The surface this nanobody covered on the C2-DOMAIN ABA-RELATED 7-like protein from Prosopis combined a short helical stretch, rich in basic and hydrophobic side chains, with neighbouring strands and loops. All structures here came from modelling, and their effects on binding were computed, never measured.

Target sequence: MAQVNGEQEMWLMNKVVQLCRDVGSENVADPRRFCSNKKLGCRFGFLGILKLRVKKGINLAVRDSRASDPYVVVTMHEQKLRTKVVESECNPEWNDELTLYVKRIDAPIILAVLDKDTFTEDDPMGEAELDIKPLLECVKMNMASTQDLEEGGVLRTVQPSRNNCLSEESLCTWTDGKFRQEMFLRLTKVERGELLVQIEWNDQGCLGLSNLDF

Starting nanobody: QVQLVESGGGLVQAGGSLRLSCAASERISSFAEMGWFRQAPGKEREFVAAILVNGGFTDYADSVKGRFTISRDNNKNTISLQMNSLKPEDTAVYYCAASTSFSDDPAAEYYDHWGQGTQVTVSS

The predicted pose of the binder on its target:
Amino acid sequence: MAQVNGEQEMWLMNKVVQLCRDVGSENVADPRRFCSNKKLGCRFGFLGILKLRVKKGINLAVRDSRASDPYVVVTMHEQKLRTKVVESECNPEWNDELTLYVKRIDAPIILAVLDKDTFTEDDPMGEAELDIKPLLECVKMNMASTQDLEEGGVLRTVQPSRNNCLSEESLCTWTDGKFRQEMFLRLTKVERGELLVQIEWNDQGCLGLSNLDF
Amino acid sequence: QVQLVESGGGLVQAGGSLRLSCAASERISSFAEMGWFRQAPGKEREFVAAILVNGGFTDYADSVKGRFTISRDNNKNTISLQMNSLKPEDTAVYYCAASTSFSDDPAAEYYDHWGQGTQVTVSS
């Protein structure tokens, strides 16, 4: 494993200490215990945590004229998470936040929309693949910089292409001290429908992103 | 209110094995992280093992690596700790713990639900 630059370690440590203080927590007697180097990613062997907010579905394709009870299943390798079910709705608002542990940035992240069926297997209502690389590139570039980011700043603009599921322009931003990206995703294998989602990156690894090529 | 109930403790000879189980009153998929801690008389509670409920990523204390295996069973709503090659220094009360929230803090301060403990005694 390549050694990390001592200045990068000091910078990251200072960021962690400041985050603990900014939370304004009246913690136990030793606040350094909460701001230690023992990150989840170091403990469990992943690069970071992706917070995926599945906000809503838009004009979902109805398989039956009566009622769709849609929910979203998110998979990444052995990780499988689900939103709640929204009954009788083709424009559901889930607003569920799901947590994914990212070991490899090239692992597929699939969002599948299903119609809950009481008597048979649930019916597919389309799927989309989530591309997290543009946001992670912003995170990697910031790790090499000493310049503070501005609240609400746009770090990068991502366009729809044949290599992603974006239905419209998506912005990578720095908001509330977090790297975030809101996306409208076009569902495939169906005639219509979109998902509105937001991702947020939490760097929990032992500087793994700094060593990766995108 | 979340309840965690440990079982499987007991008396065993050095070199033997035990399997601890922890049953949760809620679906374990509602938790982010679950784990085992232990406390010997006169000592502070120490980390033994943890598992991320989603994805099954595991972490172990150095003193138990290679001897203990943490696992989960979402269908039975349990986590387990298989303890092999037991030593007298493994003698302790073993506690099951869980957290429903995400944090990048150390494991001990991260857990906010605890069981009552089960005694494991390893004789020479």

Numbering is sequential along each chain, without an antibody scheme. Initially, the binder's Glu33 in CDR1 and Asp59 in CDR2 formed salt bridges with the target's Arg43. Other CDR2 residues lay against the target's Phe44 and the strands carrying Gln79 and Tyr101, while CDR3 reached its Lys39 and Leu40. Each step applied two mutations to the incumbent, the best design up to that point.

The first step combined E33F and A50W. Besides pairing with the target's Arg43, Glu33 touched its Phe44, as did the binder's Ala50. The result was a large predicted loss, and the model could not place the variant reliably. Removing a charge partner while crowding Phe44 with aromatic rings was a plausible cause.

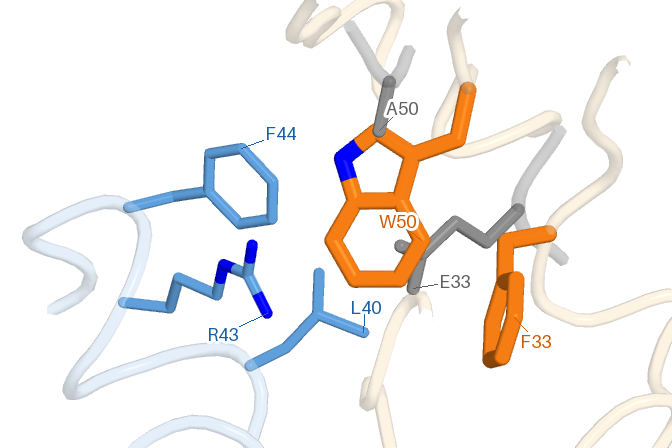
A50W and E33F near the target's Leu40, Arg43 and Phe44, with old side chains gray, new ones orange and target residues blue. The close-ups each come from a single predicted structure, whose polar contacts are dashed; the discussion ignores those that don't recur across predictions.

Step two paired E33V, at the same salt bridge, with G55D, at a CDR2 glycine that grazed the target's Glu78 and Gln79. This brought a large predicted loss and no dependable binding geometry. Valine could not pair with the target's Arg43, and the new aspartate may have been repelled by Glu78.

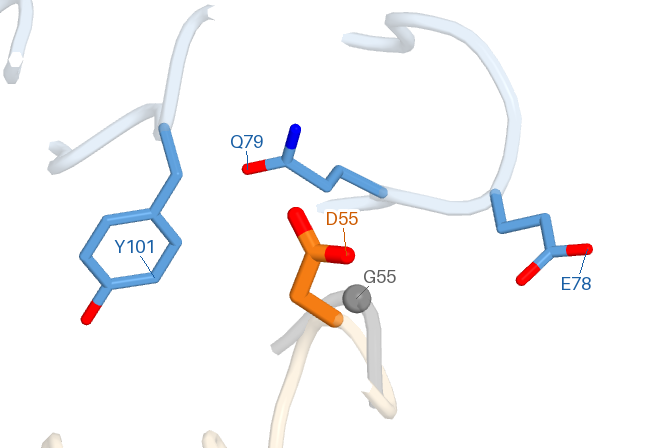
G55D near the target's Glu78, Gln79 and Tyr101.

In step three, G55A changed that glycine again, and F102L replaced a CDR3 ring resting on the target's Leu40. A predicted gain made this the incumbent. In a shifted pose, Ala55 met the target's Gln79 and Tyr101, and Leu102 touched both Leu40 and Tyr101. The binder's Asp104 gained a hydrogen bond to the Leu40 backbone, although its Asn54 lost hydrogen bonds to the target's Gln79 and Thr99, and its Glu33 left Phe44. Better hydrophobic fit around Tyr101 may have outweighed those costs.

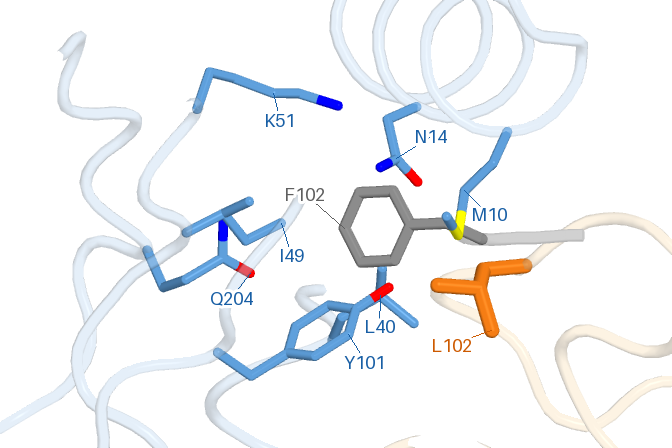
F102L among target residues including Leu40 and Tyr101.

Next came D59R and S103T. Asp59 lay against the target's Arg43 and Phe44 and paired with the arginine, which the binder's Ser103 also hydrogen-bonded through its backbone. The predicted loss was large, with no trustworthy pose. Setting one positive charge against another was the likelier problem, though a branched threonine could also have disturbed CDR3.

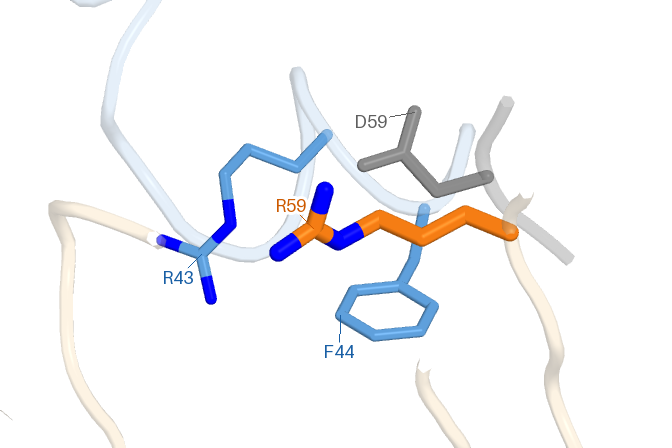
D59R beside the target's Arg43 and Phe44.

T58Y and P106T made up step five. Thr58 only skimmed the target's Arg43 and Phe44, while Pro106 leaned on Arg43. Together they gave a predicted loss. The pose moved, but both replacements kept much the same contacts, so these offered no explanation. Losing the proline may have loosened CDR3.

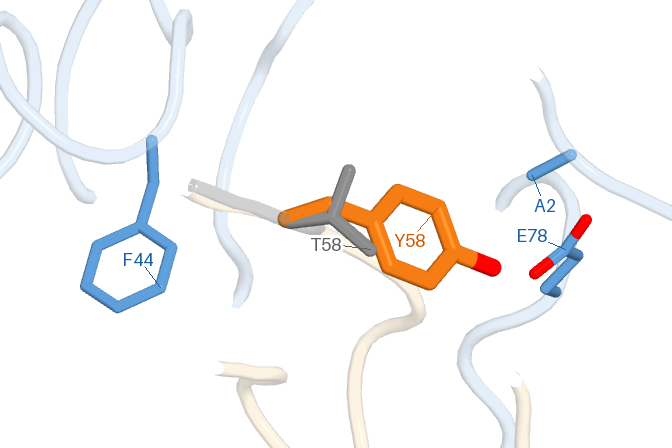
T58Y with the target's Ala2, Phe44 and Glu78, the binders superposed.

Step six introduced A50D, where alanine met the target's Phe44, and L102F, where leucine touched its Leu40 and Tyr101. A large predicted loss followed, and the binder's placement was uncertain. Burying a carboxylate against Phe44 would probably be costly, and the returning phenylalanine may have added to the penalty.

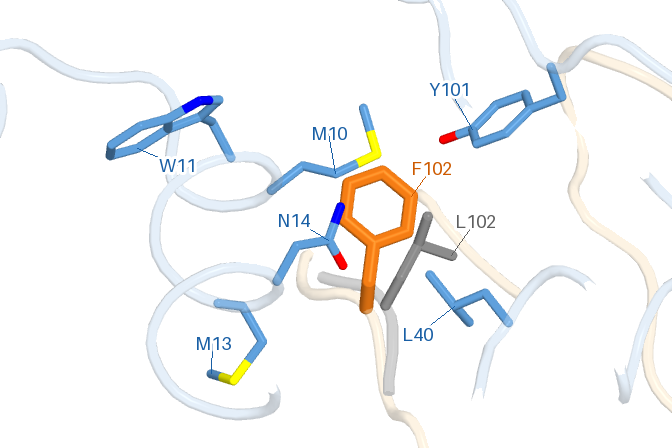
L102F near target residues including Leu40 and Tyr101.

Step seven tried N54D and D104P. Asn54 by then only brushed the target's Glu78 and Gln79, whereas Asp104 contacted its Lys38 and Lys39 and bonded to the Leu40 backbone. The pair produced a large predicted loss. In the shifted complex, Asp54 had no consistent partner and Pro104 touched the target's Ser36 instead. Proline lacked the side chain for the old hydrogen bond, and an acid near Glu78 may have been unwelcome.

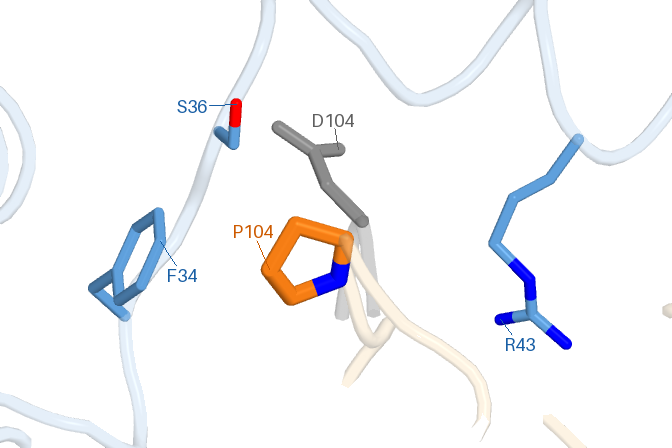
D104P with the target's Phe34, Ser36 and Arg43, the binders superposed.

I51V and F57G followed. Ile51 had marginal contact with the target's Phe44, but Phe57 spread across its Phe44, Phe46, Tyr101 and Lys103. The outcome was a predicted loss. The binder adopted a different pose, with Val51 making no lasting contact and Gly57 only grazing the target's Leu40 and Phe44. Removing the ring probably left the aromatic patch poorly covered, with nothing to compensate.

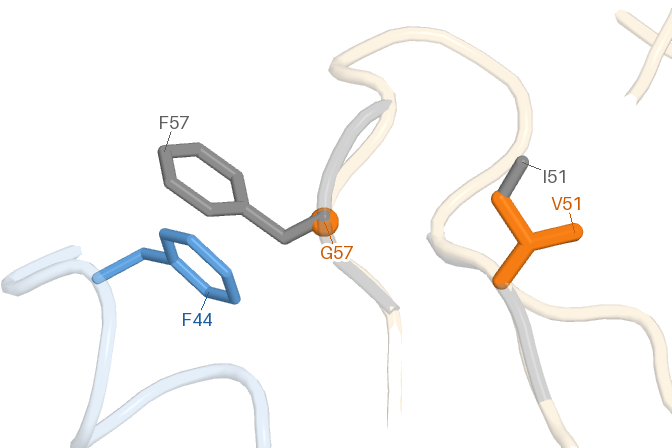
F57G and I51V with the target's Phe44, the binders superposed.

Step nine combined E33V with D104Y, replacing the glutamate paired with the target's Arg43 and the aspartate lying along its Lys38, Lys39 and Leu40. It gave a large predicted loss, and no reliable complex emerged. Taking both acids away from this basic stretch likely weakened the attraction, and tyrosine may have been too bulky.

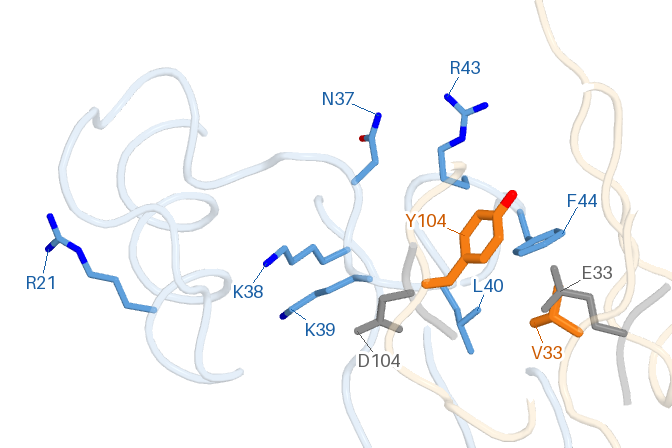
D104Y and E33V near target residues including Lys38, Lys39, Leu40 and Arg43.

In step ten, F57P replaced the ring on the target's aromatic patch, and L102D the leucine against its Leu40 and Tyr101. Here the predicted loss was large, with the docking left unresolved. Proline could have distorted CDR2, while aspartate put a charge where the contacts had been hydrophobic.

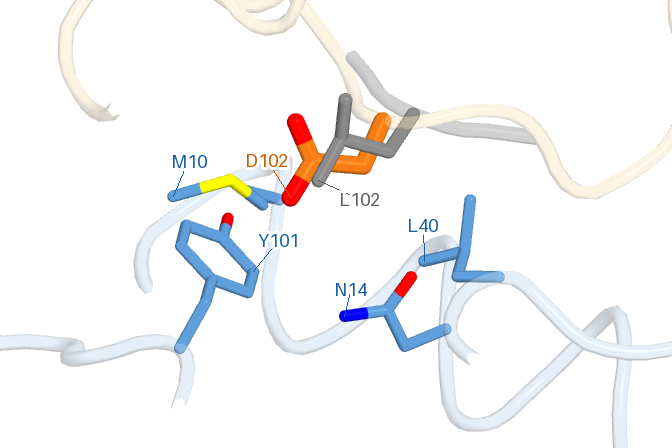
L102D near the target's Met10, Asn14, Leu40 and Tyr101.

Step eleven brought A55L and F57Q. Ala55 touched the target's Gln79 and Tyr101, and Phe57 its Phe44, Phe46, Tyr101 and Lys103. Predicted binding was essentially unchanged, so the incumbent stayed. Gln57 kept only Phe44, but Leu55 added the target's Phe46 and Glu78 to the alanine's contacts.

As the pose shifted, the binder's Arg27 formed a salt bridge with the target's Asp96 and a hydrogen bond to its Arg82 backbone, and the binder's Ser29 made a backbone-to-backbone bond with the target's Thr99. Meanwhile the binder's Ala50 and Asp59 lost packing around Phe44. The new contacts apparently offset the old, suggesting that the ring at 57 could be spared when other contacts compensated.

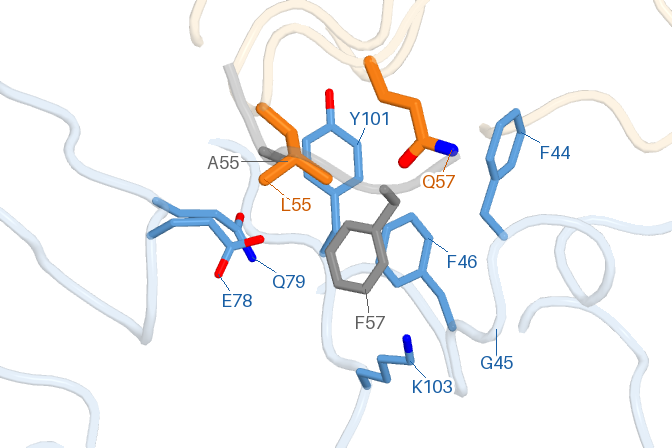
A55L and F57Q among target residues including Phe44, Phe46, Gln79 and Tyr101.

G56K and S101N came in step twelve. Gly56 lay just within reach of the target's Glu78, and the binder's Ser101 had no consistent target contact. The variant showed a large predicted loss. Yet Lys56 formed a salt bridge with Glu78, while Asn101 still had no steady partner. The pose shifted, with the binder's Glu33 regaining the target's Phe44 and its Asp104 leaving Lys39. These contacts hardly explained so large a drop; altered loop shapes might have.

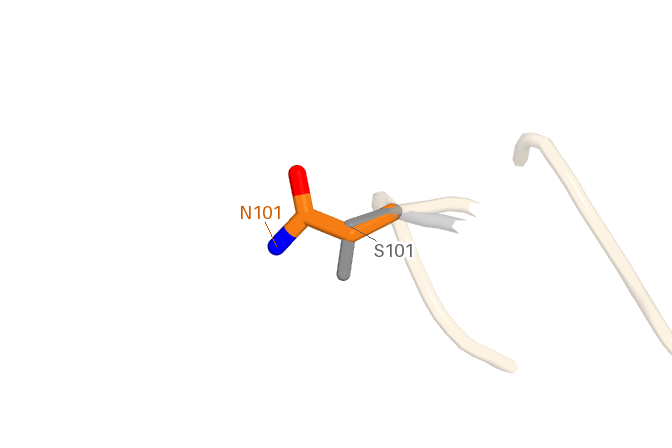
S101N with the binders superposed and no target residue close enough to draw.

Step thirteen paired I51F, at the isoleucine skimming the target's Phe44, with F57N, at the ring covering the aromatic patch. This meant a large predicted loss and no credible pose. Asparagine probably gave up hydrophobic contact without the compensation seen alongside Gln57, and Phe51 may have strained the base of CDR2.

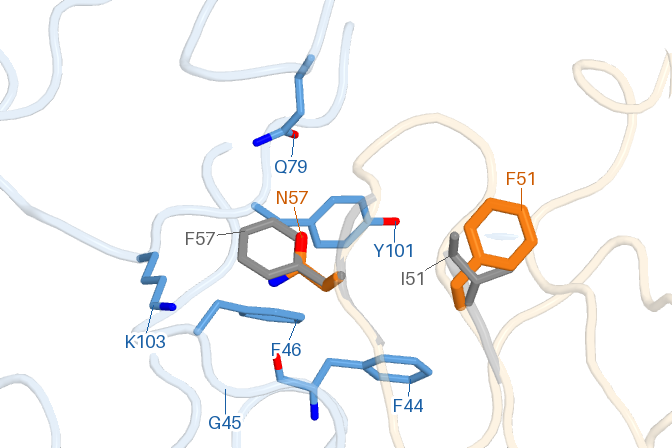
F57N and I51F near target residues including Phe44, Phe46 and Tyr101.

A32P and N54Q were tried next. Ala32 in CDR1 had no regular target contact, and Asn54 sat at the fringe of the target's Glu78 and Gln79. They yielded a predicted gain and were both carried forward. With the pose adjusted, Gln54 hydrogen-bonded to the target's Gln79 and Thr99 backbone and rested against its Leu81 and Tyr101. The binder's Glu33 and Leu52 also picked up the target's Phe44 and Phe46, respectively. Glutamine's extra methylene seemingly restored the reach to the strands. Pro32 made no steady contact, though it may have stiffened CDR1.

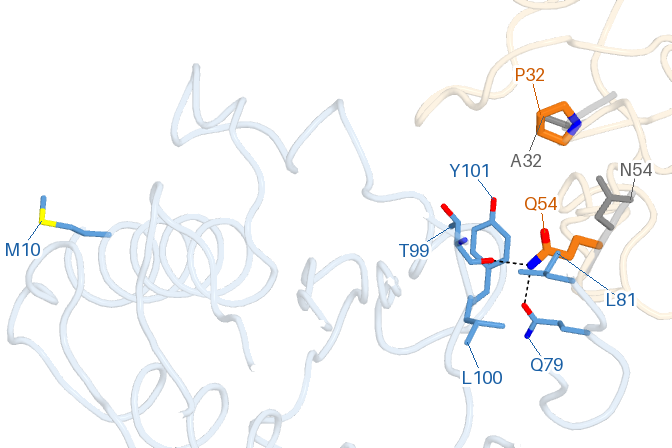
N54Q and A32P with target residues including Gln79, Leu81, Thr99 and Tyr101.

Step fifteen tested A50V, at the alanine against the target's Phe44, and S103H, at the serine whose backbone bonded to its Arg43. A large predicted loss resulted, without a well-defined pose. Every replacement for Ala50 had been bigger and had fared badly, hinting at tight space, although each came with a second mutation.

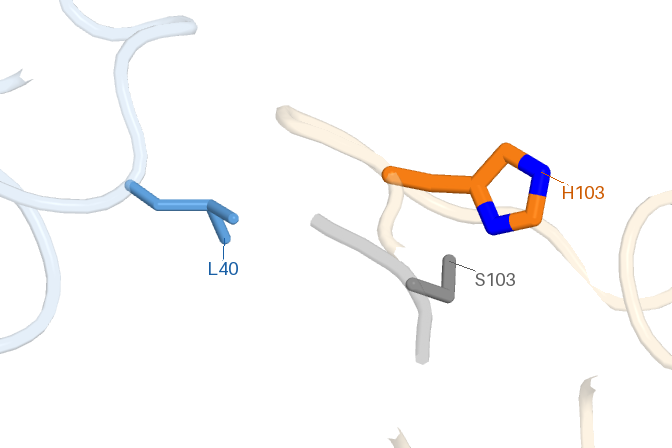
S103H near the target's Leu40.

Step sixteen combined E33D and D104S. Glu33 paired with the target's Arg43 and touched Phe44, while Asp104 contacted its Lys38 and bonded to the Leu40 backbone. With a predicted gain, this variant became the incumbent. Asp33 kept the salt bridge but left Phe44, and Ser104 bonded to the Lys38 backbone and lay against Lys38 and Lys39. The binder's Tyr111 gained a hydrogen bond to Arg43 as its Pro106 lost contact there. Shorter polar side chains may have fitted this stretch better, and position 104 evidently did not need a charge.

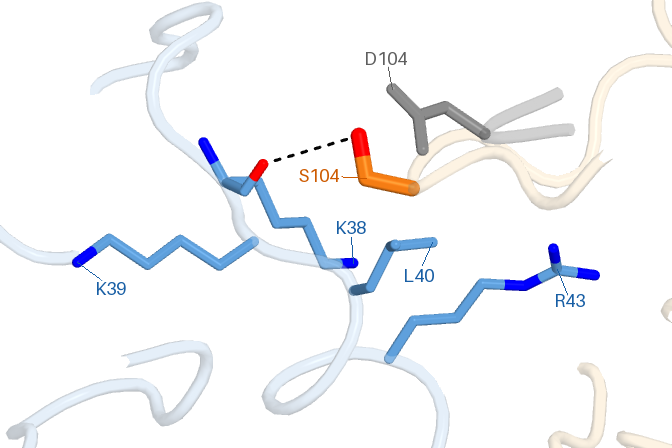
D104S beside the target's Lys38, Lys39, Leu40 and Arg43.

In step seventeen, Q54N and L102F restored two starting residues. Gln54 had been bonded to the target's Gln79 and Thr99, and Leu102 had touched its Leu40 and Tyr101. The reversal caused a large predicted loss. Phe102 kept the leucine's partners, but Asn54 held no steady contact, and a salt bridge between the binder's framework Arg72 and the target's Glu78 disappeared. That pointed toward the shorter amide, without excluding a cost from phenylalanine.

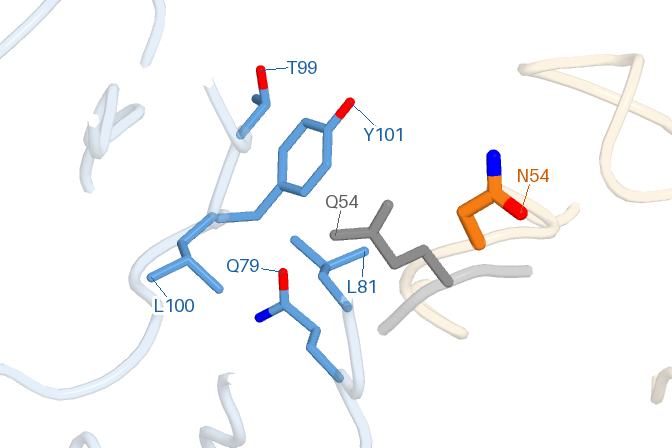
Q54N near the target's Gln79, Leu81, Thr99, Leu100 and Tyr101.

Step eighteen applied D33S and T58F. Asp33 paired with the target's Arg43, and Thr58 lightly touched its Arg43 and Phe44. The prediction was a large loss, with no convincing placement of the binder. Losing the salt bridge was a likely cause, though an aromatic residue at 58 had also accompanied an earlier loss.

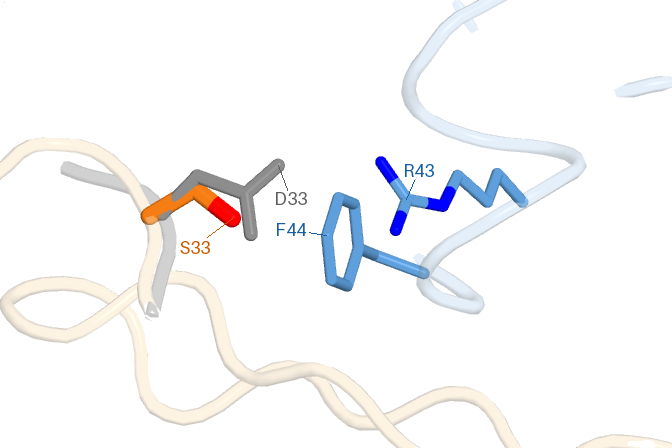
D33S beside the target's Arg43 and Phe44.

The best design overall came from step sixteen and carried A32P, E33D, N54Q, G55A, F102L and D104S. It represented a large predicted gain over the start, with a confidently modelled interface. Because the mutations came in pairs, their individual contributions remained uncertain.

Final nanobody: QVQLVESGGGLVQAGGSLRLSCAASERISSFPDMGWFRQAPGKEREFVAAILVQAGFTDYADSVKGRFTISRDNNKNTISLQMNSLKPEDTAVYYCAASTSLSSDPAAEYYDHWGQGTQVTVSS

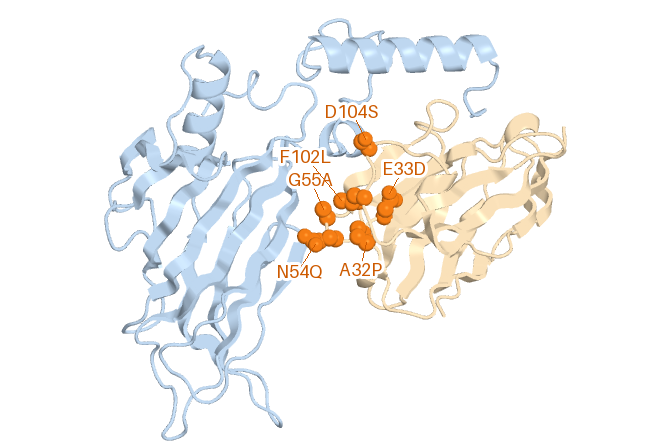
The final complex, with the target pale blue, the binder pale orange and side chains that differ from the start as orange spheres.

The predictions favored a binder that surrounded the target's Arg43 with acids at 33 and 59, supported by hydrogen bonds from Tyr111 and the Ser103 backbone. Over the target's Phe44, Phe46 and Tyr101, they favored hydrophobic cover from a small Ala50 together with Leu52 and Phe57, extended by Ala55 toward the target's Gln79 and Leu102 toward its Leu40. The preferred polar contacts were a glutamine at 54, long enough to reach the target's Gln79 and Thr99 backbone, and a small serine at 104 beside its Lys38 and Lys39, with the binder's Arg72 pairing with Glu78.

On the same paired evidence, the changes to avoid in the binder were removing either acid facing Arg43, enlarging positions 50 or 103, putting aromatics at 58, placing acids at 54, 55 or 102, using proline or tyrosine at 104, and giving up Phe57 without replacing its contacts.